Biochemist: What sort of surface does the binder cover? The target is an archaeal non-specific serine/threonine protein kinase, and the design is a 78-residue minibinder.

Target sequence: MRKGRSDKEFTRWSNLILKKGAEADIYLEDFKDIFGFEFFNEKVIIKKRVKKSYRIPAIDDNIREYRTIKEAKIINKAKVSGIYSPALYLVDLKDKKIVMEYVQGLRLKEHLLSNGIDKEIPLEIGRSIGRLHKAGIVHGDLTTSNMILNEGKVYFIDFGLSEDSEEIEKQGIDIHLLRQALESTHYDVSEELFKIILEGYSQIVGEEKKKEILLRIEQIEKRGRYRKRD

Starting binder: MSEERIKKVIDETKEDYPVAYALIILFKELFGDDASEKVKKKFKELLREASEFMDYSEEELIKKVKEMLDELEEIEEE

In silico complex, binder last:
């Protein structure tokens, strides 16, 4: 007789919601409570995609499964491409959950707000985004809140909006989102930060690619300004 | 740890991507909570590496997991 995976899932968890999202809930749990190791004090993140009652149940199940697998595969692809990202421990397709490393450290948002510009960190952010794009990954949510500084390394988290693409349009939108995030959160230094990040980006993808991205961003910004009429 | 046992655990967990869950199960079988601090530290490092093997074939996964477990046993014997 063969037991299903649900009989093996977790020794114990508190079901403590760290964040409720439109698509998924985020839980912070102890590794030892999930996997049954008394000595292992590490935390884990559990990202669980929630049912949507407005969908037909079978369709909802398939969408959530597809998105769970896709996110896990993109996190793995980023790791093998040399990008720091959370280690994946378990992908539970029945419950639409990803159990992964809780990356400890200061969010880059907080780091940059507390410190003056240290050229090395923005350069590494730029190089890391270059590695993502060179690997054919569009992150989809490039904010300094989704970046964690851990022992001098920049980790990217939350690949829930990520996709595989080498299209200039999508890469340009990715960089444009970063620019908007810098302007919103780091307003007084945003232009300087963006310039240094682009320098790091071009070290990986080259000046020609950077120029194409910048041209695309200008086109995107022109469309937004015309629609806004401010 | 025998290759037959490793294969069985991988077969039972391969739908759960990545191979880290198989390593977690097998580590608990081999060491329980009695591992040395040196082995515990190495296990943590290996967990971070294990997520890189998501697209490996079953044969590659068995080989890799065996290598990781053998390394942990060598460290414990030191």
């Amino acid at each position: 007789m063969r037991k299903g995976r649900s009989d093996k899932e977790f020794t114990r968890w508190s079901n403590l919601i760290l964040k409720k999202g439109a698509e998924a809930d985020i839980y912070l749990e102890d590794f030892k409570d999930i996997f049954g190791f008394e000595f292992f004090n590490e935390k884990v993140i559990i990202k669980k995609r929630v049912k949507k009652s407005y969908r037909i149940p079978a369709i909802d199940d398939n969408i959530r499964e597809y998105r769970t697998i896709k996110e896990a595969k993109i996190i793995n692809k980023a790791k093998v491409s040399g990008i720091y990202s959370p280690a994946l421990y378990l992908v539970d397709l029945k419950d639409k959950k990803i159990v992964m490393e809780y990356v400890q450290g200061l969010r880059l948002k907080e780091h940059l707000l507390s410190n003056g510009i240290d050229k090395e960190i923005p350069l590494e952010i730029g190089r890391s985004i270059g590695r993502l794009h060179k690997a054919g990954i569009v992150h989809g949510d490039l904010t300094t809140s989704n970046m964690i500084l851990n022992e001098g390394k920049v980790y990217f988290i939350d690949f829930g909006l990520s996709e595989d693409s080498e299209e200039i349009e999508k890469q340009g939108i990715d960089i444009h989102l970063l620019r908007q995030a810098l302007e919103s959160t780091h307003y007084d230094v945003s232009e300087e930060l963006f310039k240094i990040i682009l320098e790091g980006y071009s070290q990986i993808v080259g000046e020609e690619k950077k120029k194409e991205i910048l041209l695309r961003i200008e086109q995107i910004e022109k469309r937004g300004r015309y629609r806004k009429r401010d | 740890m025998s290759e037959e046992r490793i294969k069985k655990v991988i077969d039972e967990t391969k739908e759960d991507y990545p191979v880290a869950y198989a390593l977690i199960i097998l580590f608990k079988e081999l060491f329980g909570d009695d591992a040395s601090e040196k082995v515990k530290k190495k296990f943590k490092e290996l967990l971070r590496e294990a997520s890189e093997f998501m697209d490996y074939s079953e044969e590659e996964l068995i080989k890799k997991v065996k290598e990781m477990l053998d390394e942990l046993e060598e460290i414990e014997e030191e």

Structural biologist: A largely hydrophobic one. The target's F31, F35, F37, F39 and F40 form an aromatic patch beside the stretch from A87 to V91, and a nearby helix presents K73, N76 and K79. All structures and binding outcomes here are computed predictions, with nothing measured in an assay.

Biochemist: Each trial is compared with the reference, the best design so far. After D55Y, does the binder hold the target more or less avidly?

Structural biologist: Apparently neither; predicted binding is unchanged. In a binder loop, D55 only grazes the target's N76, whereas tyrosine rests against K73 and N76. The added contact brings no evident benefit.

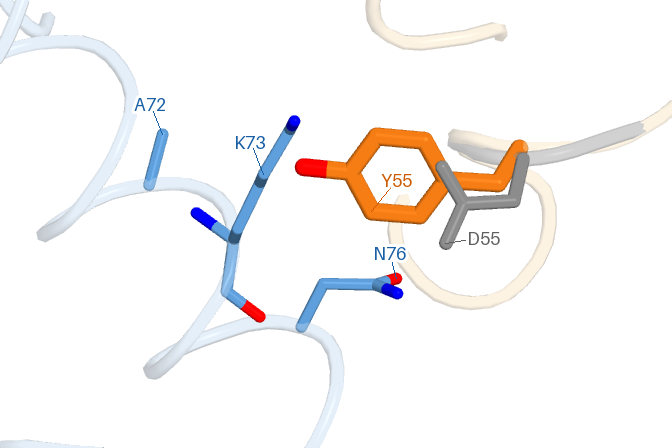
D55Y is shown with the old side chain gray, the new one orange, and the target's A72, K73 and N76 blue. These views use one predicted model apiece and draw its polar contacts as dashes; only those that persist from model to model count as bonds in the text.

Biochemist: Would D16T together with E52A make binding worse or better?

Structural biologist: Neither, by prediction. In helix 1, D16 forms a salt bridge with the target's R5, touches L90 and shares a backbone hydrogen bond with V91. Threonine retains only the L90 contact. In helix 3, alanine at 52 meets the target's K79, as glutamate does. Neither replacement is kept.

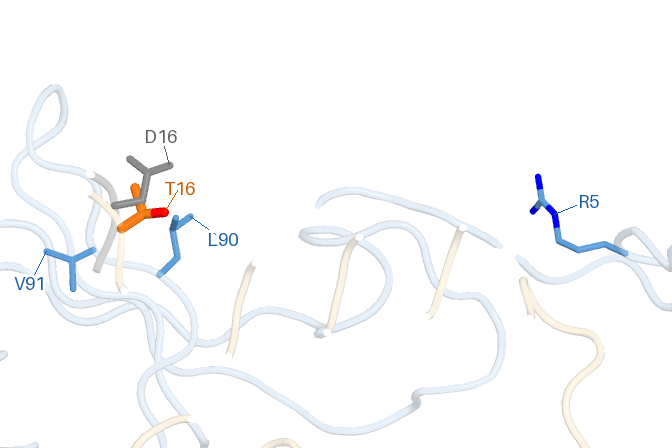
D16T appears beside the target's R5, L90 and V91.

Biochemist: How does D33E fare against the reference?

Structural biologist: About equally, as modelled. The binder's loop residue D33 touches the target's E38 and hydrogen-bonds to its backbone. The longer glutamate also reaches F37 and the backbone of F39, without apparent advantage.

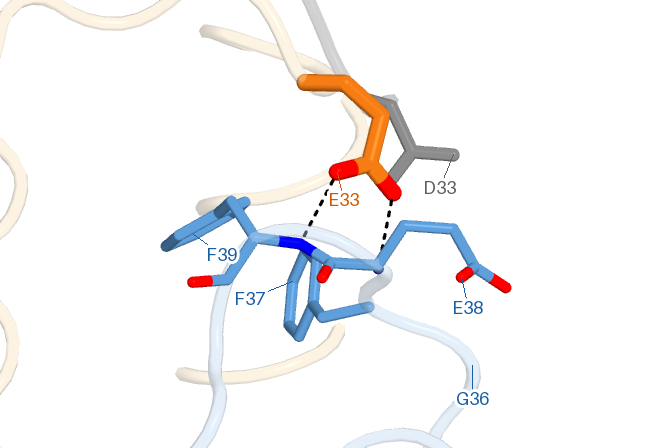
D33E is drawn with the target's G36, F37, E38 and F39.

Biochemist: Characterise the binding outcome of K44R.

Structural biologist: Unchanged predicted binding. Either side chain on helix 3 lies against the target's F40. Arginine adds a salt bridge to E42, and the binder's Y17 picks up the target's I69. Water competes for charged groups, which may be why the bridge adds so little.

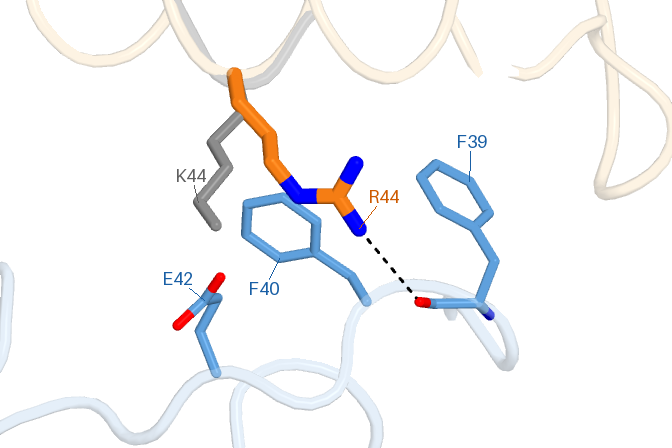
K44R is shown near the target's F39, F40 and E42.

Biochemist: With R48S, is binding more or less avid?

Structural biologist: It looks the same in the prediction. R48, on helix 3, forms a salt bridge with the target's E101 and a hydrogen bond to Y155. Serine gives up both and merely brushes K79 and A87, while the binder's Y17 again reaches I69. Those polar links seem dispensable.

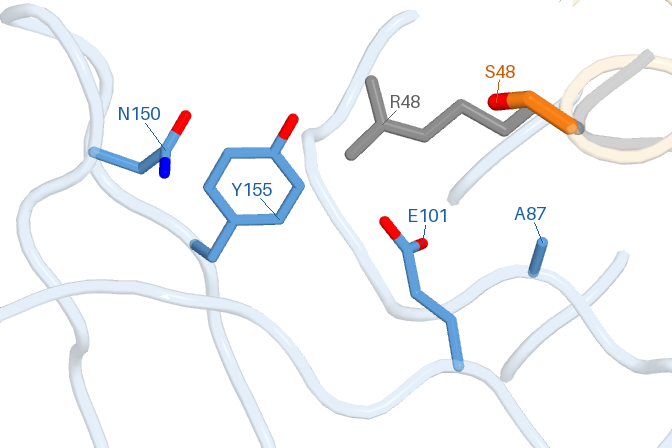
R48S appears with the target's A87, E101, N150 and Y155.

Biochemist: Suppose K40R and K44D come together. Worse or better?

Structural biologist: Neither is expected. On helix 3, position 40 stays against the target's F39 and position 44 against F40. Aspartate brings a like charge close to the target's E42, and the binder's Y17 gains I69. The pair is tolerated, though their separate effects are unknown.

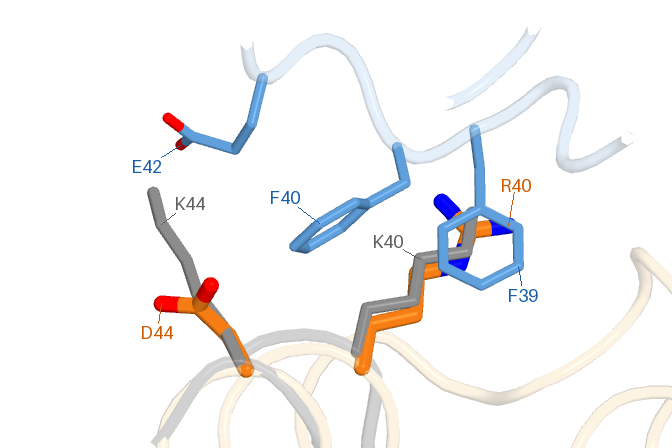
K40R and K44D are drawn beside the target's F39, F40 and E42.

Biochemist: Briefly, how does the E15D variant fare?

Structural biologist: About equally in predicted binding. E15, on helix 1, only skims the target's V91 and L93, and the shorter aspartate has no lasting contact. There is probably little to lose.

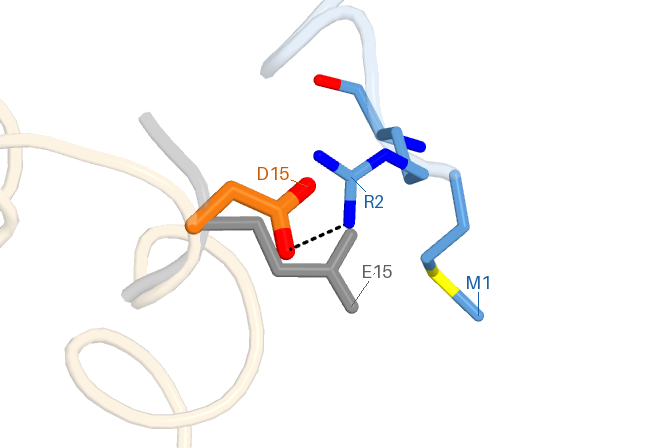
E15D is shown with the target's M1 and R2.

Biochemist: What is the outcome of E52A alone?

Structural biologist: Unchanged binding, as computed. The binder's glutamate leans on the target's K79; this time alanine makes only glancing contact with N76 and V80, and the binder's Y17 gains I69. The long side chain seems unnecessary. The starting design is still the reference.

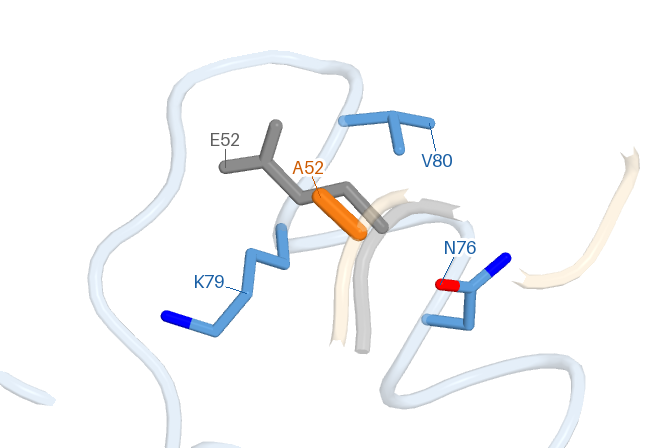
E52A appears near the target's N76, K79 and V80.

Biochemist: After D16N, does the binder bind more or less avidly?

Structural biologist: More avidly, the prediction suggests, so N16 enters the reference. Asparagine loses the salt bridge to the target's R5 but keeps the L90 contact and the backbone bond to V91, which threonine loses. A neutral side chain of aspartate's shape may suit this hydrophobic strand while preserving the backbone pairing. The binder's Y17 also gains I69, but that happens in neutral trials too.

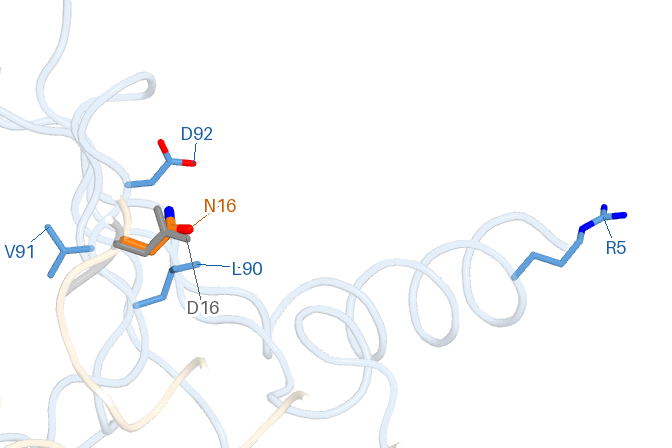
D16N is drawn with the target's R5, L90, V91 and D92.

Biochemist: Would E15W make this binder worse or better?

Structural biologist: Worse, by prediction, so E15 stays. Where glutamate hardly meets the target's V91 and L93, tryptophan settles against V91 and D92. However, the binder's N16 loses its backbone bond to V91, and Y17 leaves I69. The bulky ring probably makes its contacts by displacing its neighbours.

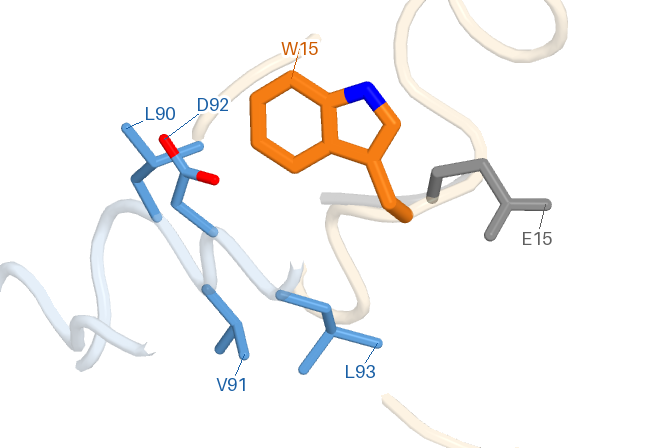
E15W is shown beside the target's L90, V91, D92 and L93.

Biochemist: How does A20P compare with the reference?

Structural biologist: It fares better in modelled binding and is carried forward. Near the start of helix 2, alanine touches the target's Y89, whereas proline touches L88. Other contacts shift: the binder's I24 gains Y89, K28 gains G36 and K40 gains F40, while its F27 leaves F39, F43 leaves F37 and K44 leaves F40. Proline restricts the backbone and often suits a helix's first turn, so it may seat this helix more favorably.

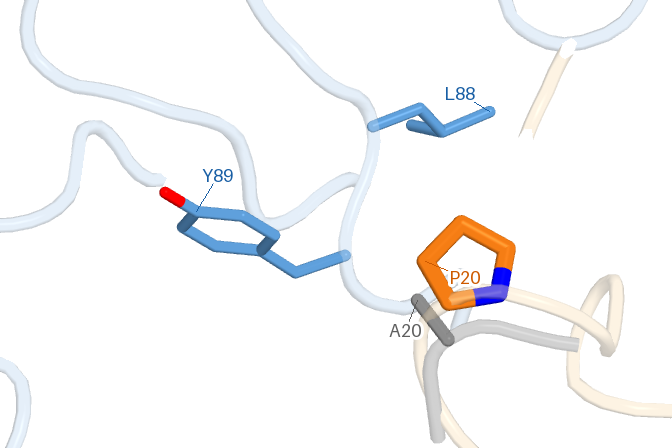
A20P appears with the target's L88 and Y89.

Biochemist: Characterise the outcome of P20W.

Structural biologist: Impaired predicted binding, so proline stays. Tryptophan trades the target's L88 for Y89, alanine's partner. Since both a small and a large residue trail proline, I infer that backbone shape matters more here than size.

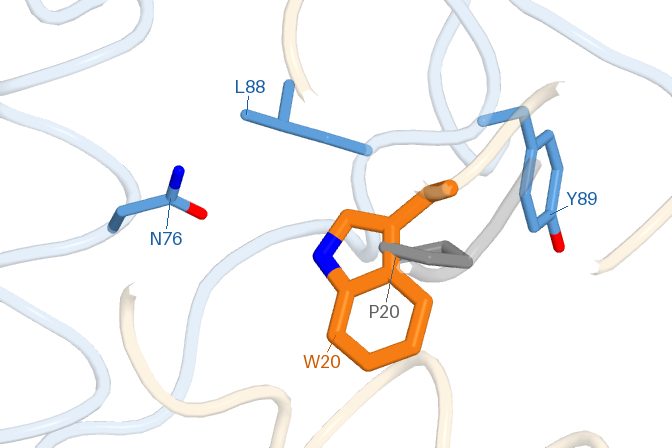
P20W is drawn near the target's N76, L88 and Y89.

Biochemist: Does Y21F bind more or less avidly?

Structural biologist: Less avidly, as modelled, and Y21 is retained. Either ring on helix 2 contacts the target's F35 and L90, but with phenylalanine the backbone hydrogen bond to Y89 disappears. The wider contact shifts that accompany proline also reverse. The lost bond does not involve tyrosine's hydroxyl, so the contacts leave unclear why that group matters.

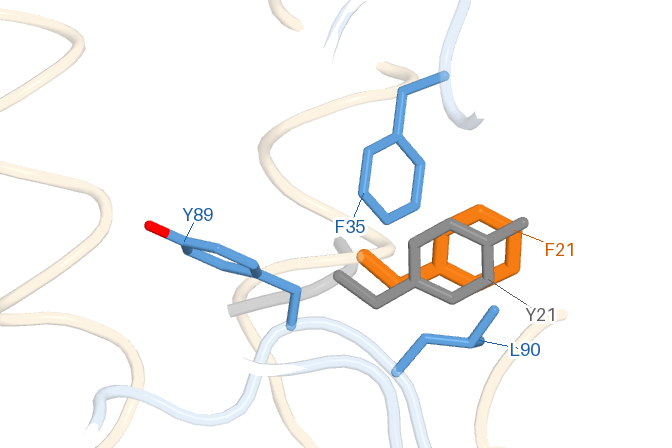
Y21F is shown with the target's F35, Y89 and L90.

Biochemist: Hypothetically, is F27L worse or better?

Structural biologist: Worse in predicted binding, so F27 remains. This helix 2 phenylalanine sits against the target's F37, and leucine reaches both F37 and F39. The binder's A35 gains F39, and its F43 and K44 gain F40, but I24, K28 and K40 lose the target's Y89, G36 and F40, respectively. A flat ring may fit the aromatic patch in a way that a branched chain cannot.

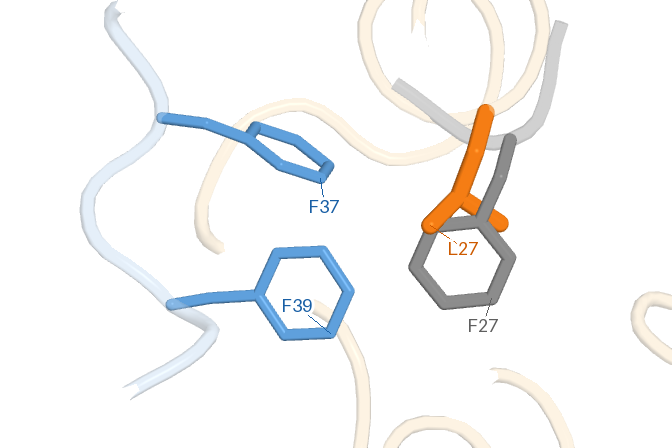
F27L appears beside the target's F37 and F39.

Biochemist: And how does I24Q fare?

Structural biologist: Far worse, by prediction, and the reference stands. From helix 2, I24 nestles among the target's F31, F35, F37 and Y89; glutamine keeps only F35 and F37. The binder's P20 loses L88, K28 loses its packing against G36, and Y21 loses its backbone bond to Y89. New contacts from its F27, F43 and L47 do not compensate. Burying a polar amide among aromatic rings is probably costly.

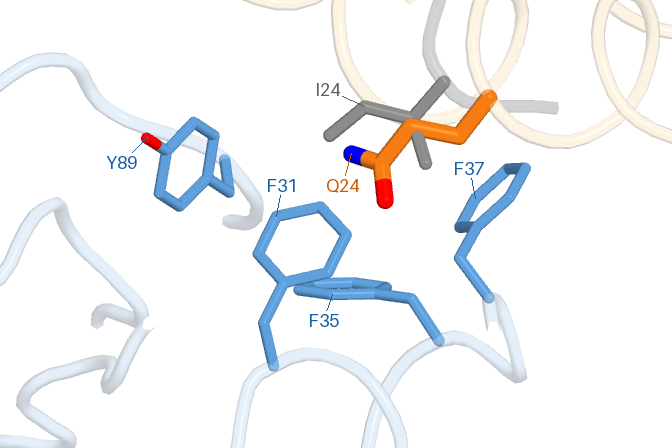
I24Q is drawn among the target's F31, F35, F37 and Y89.

Biochemist: What is the binding outcome of Y17L with P18A?

Structural biologist: Greatly improved predicted binding, and both are kept. In the loop before helix 2, Y17 contacts the target's K73 and V91, while leucine contacts I69 and V91, a wholly aliphatic pairing. P18 has no stable partner, but alanine meets the target's L88 and Y89. The binder's S51 gains A87 and M54 gains A72, although P20 leaves L88. The loop may fit the hydrophobic surface more closely, but neither replacement can be credited alone.

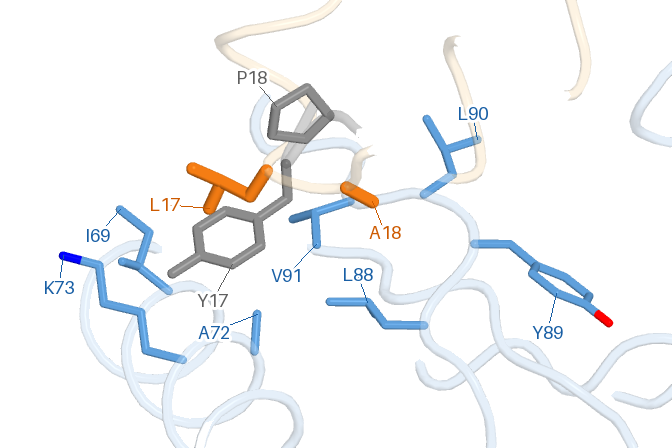
Y17L and P18A are shown with the target's I69, A72, K73 and L88 through V91.

Biochemist: Which design comes out best overall?

Structural biologist: The one carrying D16N, Y17L, P18A and A20P. It is predicted to bind far better than the start, with a confidently modelled interface.

Final binder: MSEERIKKVIDETKENLAVPYALIILFKELFGDDASEKVKKKFKELLREASEFMDYSEEELIKKVKEMLDELEEIEEE

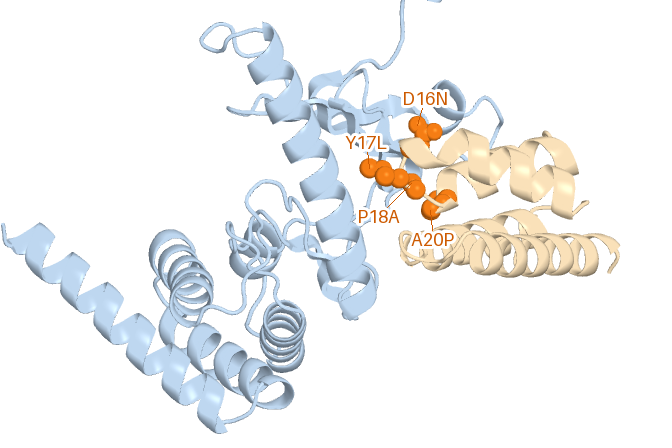
The final complex shows the target in pale blue and the binder in pale orange, with orange spheres for the side chains changed by D16N, Y17L, P18A and A20P.

Biochemist: So what does this target want from a binder?

Structural biologist: The predictions favor a hydrophobic helix 2 against the target's aromatic patch. On the binder, that means isoleucine at 24, an aromatic ring at 27, tyrosine at 21 and proline at 20. Just before that helix, they favor neutral asparagine at 16 and the combination of leucine at 17 with small alanine at 18. Backbone hydrogen bonds from the binder's N16 and Y21 to the target's V91 and Y89 look worth preserving.

Helix 3 and the loop after it extend the interface, with L47 against the target's F39 and Y89, and M54 against A72, K73 and N76, though neither position is varied. The replacements at binder positions 33, 40, 44, 48, 52 and 55 leave predicted binding about the same, even when salt bridges come or go.

The predictions argue against tryptophan at 15 or 20, removing the hydroxyl at 21, exchanging the ring at 27 for leucine and, above all, placing a polar side chain such as glutamine at 24.